Scientist: The surface this minibinder covers is a largely hydrophobic patch of loops and strands on a CheW-like domain-containing protein from Enterococcus.

The target is: MQMILFKMAQQYYLISADSVDEVIDAPSFTKVPLAPEWVEGLINLRGSVVTVIRLAKLIPIMEPAYEKNILIMKKQEETKGVLVEEVIEVLDITEDDIQLGNQETEHAVGVVTIGEKVASVIQIDHMIF

The 64-residue starting binder is: NNSDDEISDEEAEEYLEIIEKMMEKDGKVDYDSAIRHAKWLARKVPATRKLYEKAVKRGEEAKQ

Structure prediction before any mutation:
Amino acid sequence: MQMILFKMAQQYYLISADSVDEVIDAPSFTKVPLAPEWVEGLINLRGSVVTVIRLAKLIPIMEPAYEKNILIMKKQEETKGVLVEEVIEVLDITEDDIQLGNQETEHAVGVVTIGEKVASVIQIDHMIF
Amino acid sequence: NNSDDEISDEEAEEYLEIIEKMMEKDGKVDYDSAIRHAKWLARKVPATRKLYEKAVKRGEEAKQ
């Protein structure tokens, strides 16, 4: 299965590539005054307005010093951006190599060792859509 | 009884004006997009329901 490897501070994460249409460099955001802290703002993506969610505020992970990339995620007709520190690469991950984690958390799936890196596999579709 | 969990009418108006500016093209606001955003936000943050109600009402007024 294809997964997108990205980092947040000193931690590595994987998310299914099936959930992500594209990765873009983060542009300037239009801030909105009522949004919860996990909504970073709005962007114009090729003429469409897309709400961008800051992953570091959505789930309890380490906050990076900067956030360079947006994962453009789609579900049906809805599009959301997810702001992350940096996307590294797309990898083929064998499902059997995923060590399943605590199933009581909303986002955690498991962990995978990739060479010397340990990456946390997450799923966030149910939190953002 | 007004809930402390709900945004004020003034806050909802301010948010909606920001959305309208961003969703404006050729002098027309894409209220279908504004309503979808506000509906999604109200589902995630129930305190913002007034934003959705205003977006729906203003979208209906724009069709007249």

Colleague: Binder helix 1 lies along target V32, P33 and L34, reaching L42 and V49, while helix 2 covers target W38 and T51. All structures and outcomes here are computed predictions, so experiments might disagree.

Scientist: Take binder replacements Y15Q, I18L, K44V and V45W. Y15 and I18 touch the target's V32–L34 loop, K44 its W38 and M127, and V45 its P36. Does this mutant attach better?

Colleague: No, it is predicted to attach far less well. No reliable pose emerges, so lost aromatic packing at Y15 is only one possible cause.

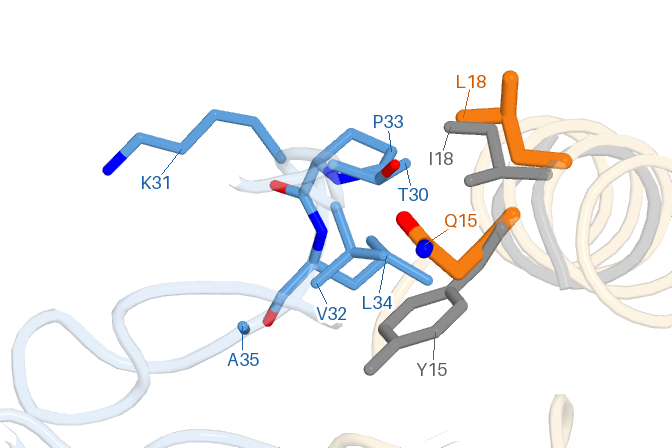
Y15Q and I18L near target V32–L34, with old side chains gray, new ones orange and target residues blue. Each close-up shows one of several predicted models, with close polar atoms joined by dashes; the text follows the consensus of the predictions, so the two can differ.

Scientist: How do M22V, R43L and K44V compare with the start? M22 touches target T30, L42, I43 and V49, while R43 pairs with target E78 and hydrogen-bonds to F129's backbone.

Colleague: The mutant probably underperforms by a wide margin. Its placement is uncertain, though leucine cannot reproduce arginine's polar contacts.

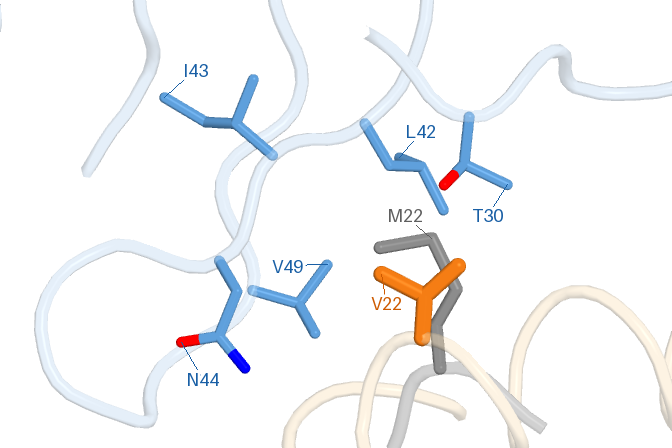
M22V near target T30, L42 and V49.

Scientist: Would E20L, M22W, M23F and K44V disrupt binding? E20 has no steady contact, and both methionines touch target V49.

Colleague: Yes, predicted binding weakens, with no dependable pose. Tryptophan may be too bulky at 22, but its effect isn't isolated.

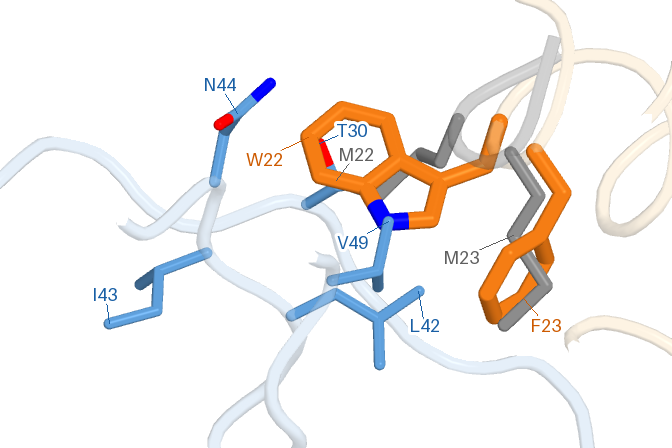
M22W and M23F near target L42 and V49.

Scientist: Does the binder attach better with A12H, M22Y and W40M? A12 lacks steady contacts; W40 rests against target W38, T51, I53 and K80 and hydrogen-bonds to I128's backbone.

Colleague: No, modelled attachment is much poorer and the pose unsettled. Methionine lacks tryptophan's broad ring and hydrogen-bond donor, which may contribute.

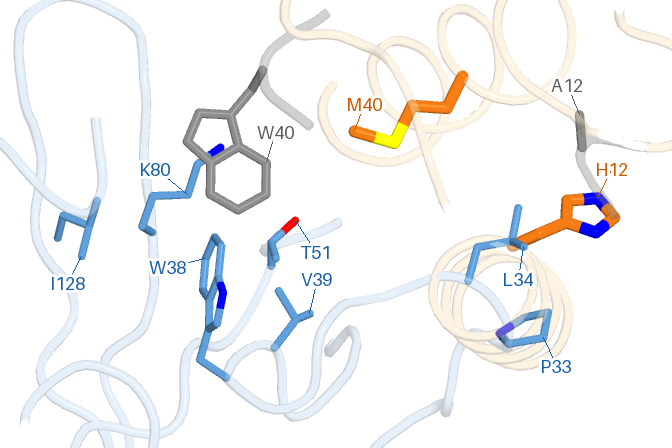
W40M and A12H with target L34, W38 and I128.

Scientist: Evaluate M23F, W40D, K44L and V45R, where the old residues touch target V49, W38 and P36, among others.

Colleague: This probably falls far below the start. No pose is trustworthy, but burying aspartate in tryptophan's largely nonpolar site would plausibly be costly.

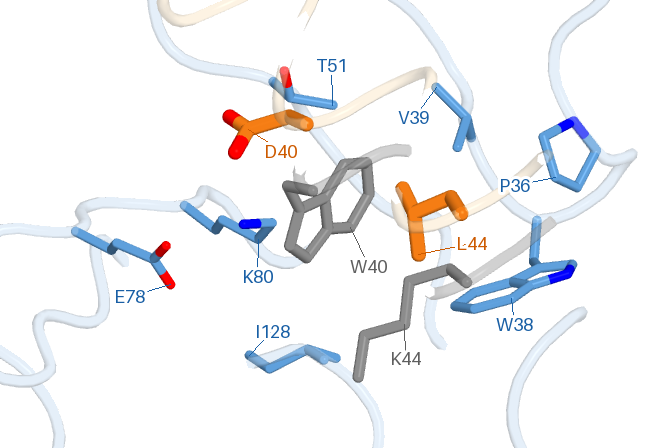
W40D and K44L near target W38, T51 and K80.

Scientist: Would E11D, I18V, H37Y and R43A disrupt binding? E11 and I18 touch the target's V32–L34 loop, H37 hydrogen-bonds to its T51, and R43 pairs with its E78.

Colleague: Yes, binding is expected to suffer. Without a reliable pose, the cause stays open, and the start remains the current lead.

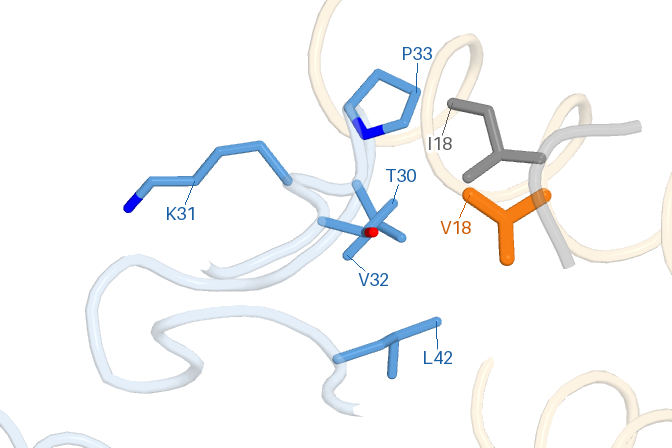
I18V near target V32 and P33.

Scientist: Does it attach better with E20L, M22P, M23F and H37F? The methionines sit around target V49, H37 meets target T51, and E20 has no steady partner.

Colleague: Yes, predicted attachment is far better, and this becomes the current lead. F23 covers target L42 and V49, F37 meets V32, L42 and T51, and P22 keeps T30, L42 and V49. L20 has no steady contact. Binder W40 gains target V39, while helix 1 loses some loop contacts. Two phenylalanines burying target L42 plausibly outweigh the lost hydrogen bond, though no single replacement can take the credit.

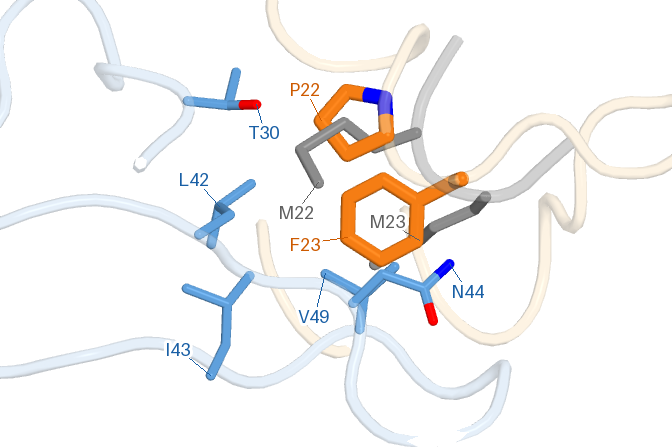
M22P and M23F near target T30, L42 and V49.

Scientist: How do I18Q, I19N and K44D compare with that lead? Both isoleucines touch target P33, I19 also meets V32, and K44 leans on target W38.

Colleague: They probably underperform it badly, and no convincing pose appears. Polar or acidic groups likely cover those nonpolar residues poorly.

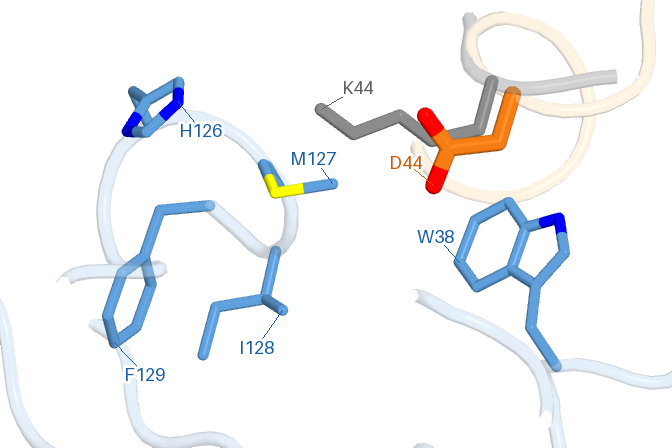
K44D near target W38 and M127.

Scientist: Would K44V, A47K and T48Y disrupt binding? K44 touches target W38; on helix 3, A47 has no steady contact and T48 meets target L34.

Colleague: Yes, computed binding is weaker. Yet V44 keeps target W38, and Y48 hydrogen-bonds to L34's backbone. Binder Y15 loses target P33 while binder S33 gains target V49, so the contacts offer no clear explanation.

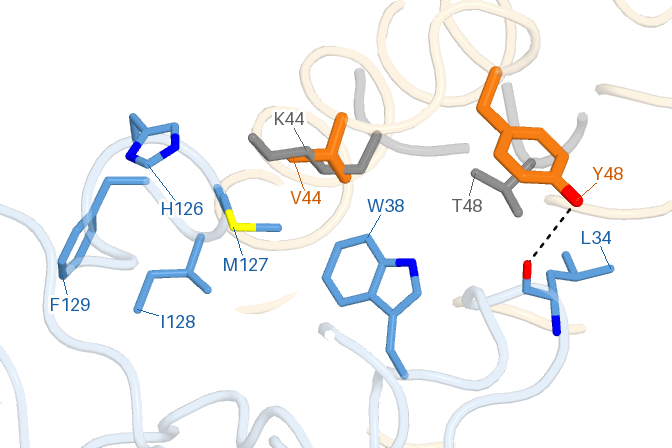
K44V and T48Y near target L34 and W38.

Scientist: Is attachment better with Y15M, I18S and L41V? Y15 covers target P33 and L34, I18 touches P33, and binder L41 grazes target V32 and P36.

Colleague: No, it is predicted to be far worse. M15 retains only target L34, although S18 still meets P33, V41 meets P36 and binder W40 gains target I53. The smaller side chains may shield the loop less fully.

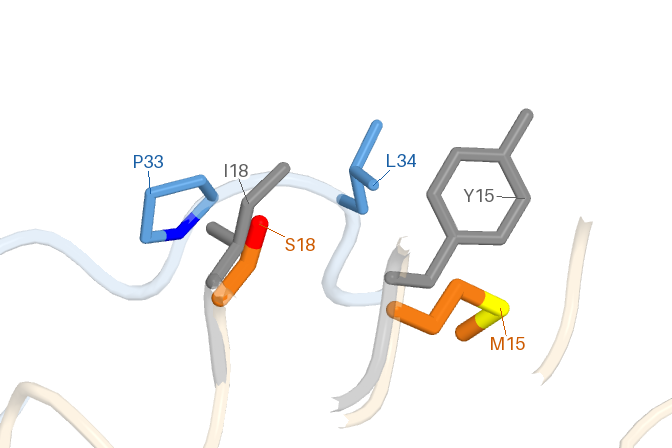
Y15M and I18S near target P33 and L34.

Scientist: Evaluate K44V, T48Y and R58K. K44 and T48 touch target W38 and L34 respectively; R58, on helix 3, has no steady contact.

Colleague: This mutant probably outperforms the current lead, and takes its place. V44 keeps target W38, Y48 lies against L34 and hydrogen-bonds to P33's backbone, and binder W40 gains target I53. K58 has no steady partner. The earlier K44V and T48Y mutant had A47K instead of R58K, so indirect effects from 47 or 58 may decide the difference.

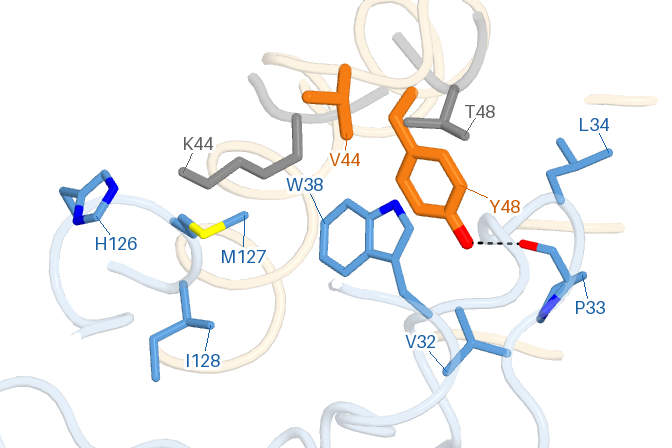
K44V and T48Y near target P33, L34 and W38.

Scientist: Would F23A, F37H and Y48T disrupt binding? The phenylalanines share target L42, and Y48 holds target P33 and L34.

Colleague: Yes, predicted binding drops sharply. A23 only brushes target G47 and V49, and T48 loses the backbone bond. H37 keeps its neighbours and hydrogen-bonds to target T51, which apparently cannot compensate for less hydrophobic coverage.

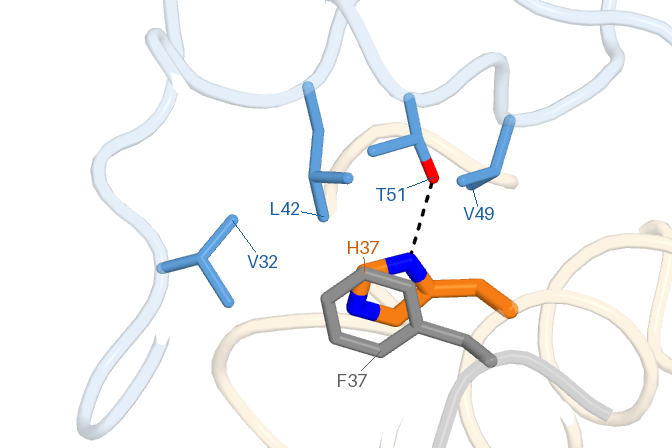
F37H near target V32, L42 and T51.

Scientist: Do Y15W, P22Q, L41Y and R43Y improve attachment? Y15 touches target P33 and L34, P22 meets T30 and L42, L41 skims the target loop around P36, and R43 bonds to F129's backbone.

Colleague: No, expected attachment is much weaker, with the pose unresolved. Larger rings might crowd the interface, but any of the four could be responsible.

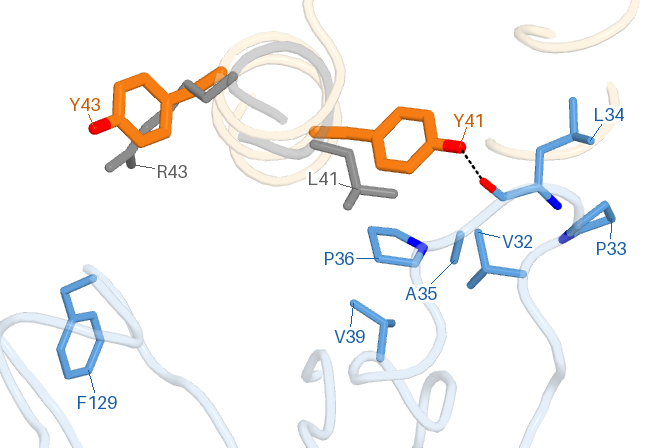
L41Y and R43Y near target P36, V39 and F129.

Scientist: How do E14K, F37H, L41H and K58R compare? E14 and K58 lack steady contacts, F37 covers target V32, L42 and T51, and L41 lightly meets the target loop.

Colleague: The mutant probably trails the current lead by far. Its pose is uncertain; two histidines may make helix 2's face too polar.

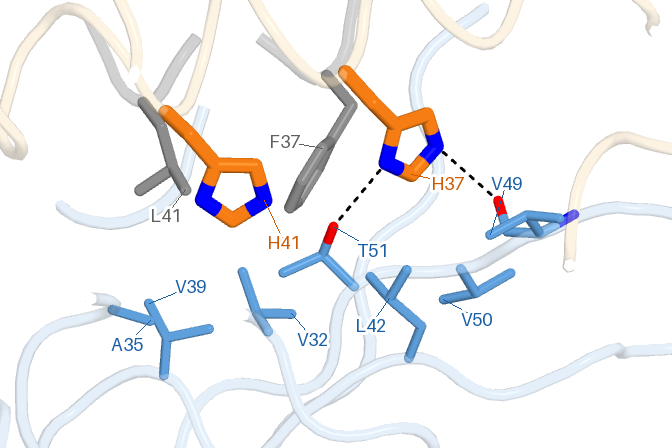
F37H and L41H near target V32, V39 and L42.

Scientist: Would I19L, W40V, R43W and V44M disrupt binding? I19 touches target P33, W40 and V44 share target W38, and W40 and R43 bond to the target backbone.

Colleague: Yes, modelled binding suffers severely, with no firm pose. Valine can hardly fill tryptophan's site, a possible cause consistent with the other W40 mutants.

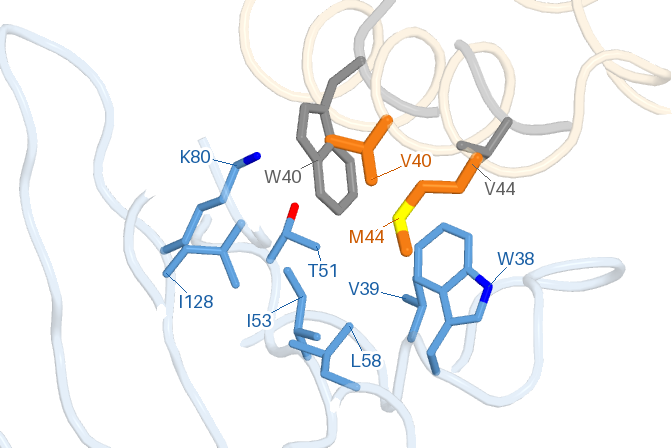
W40V and V44M near target W38, I53 and I128.

Scientist: Does it attach better with D4E, V45N and A62L? Only V45, in a loop, has a steady partner, target P36.

Colleague: No, predicted attachment is far poorer. N45 scarcely reaches P36, and binder I19 loses target P33. Asparagine may suit the proline ring poorly, though these small contact changes don't fully explain the drop.

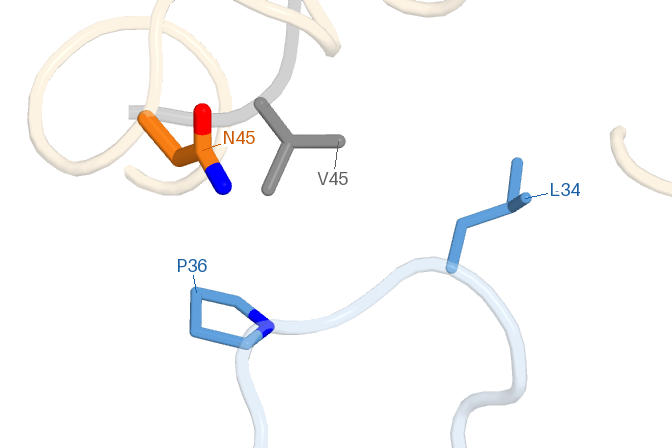
V45N near target L34 and P36.

Scientist: Which design is best overall?

Colleague: The one carrying E20L, M22P, M23F, H37F, K44V, T48Y and R58K, predicted to bind far better than the start, with a confidently modelled interface.

Its sequence is: NNSDDEISDEEAEEYLEIILKPFEKDGKVDYDSAIRFAKWLARVVPAYRKLYEKAVKKGEEAKQ

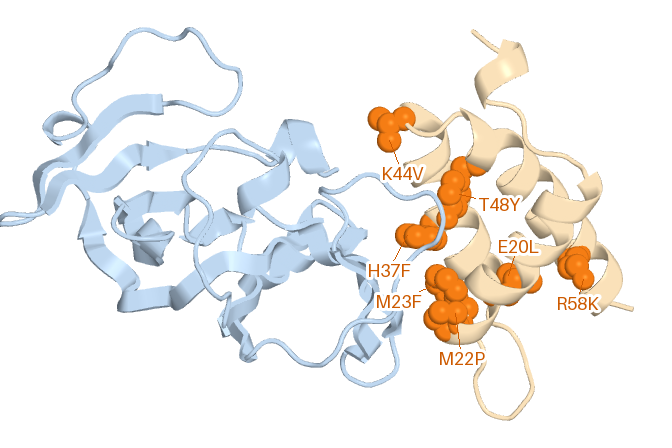
The final complex, with target pale blue, binder pale orange and changed side chains as orange spheres.

Scientist: What does this target want from a binder?

Colleague: The predictions favor broad hydrophobic coverage with hydrogen bonds to the target backbone. Binder W40 sits among target W38, V39, T51, I53 and K80 and bonds to I128, while binder R43 bonds to target F129. Phenylalanines at 23 and 37, with compact P22, surround target L42. Binder Y15, I18, I19 and Y48 cover the target's P33–L34 loop, and valines at 44 and 45 meet its W38 and P36.

They disfavor mutants that replace W40, shrink the loop-covering side chains, or put polar groups at 18, 19, 37, 41 or 45. Because the replacements come in groups, each individual preference remains an inference.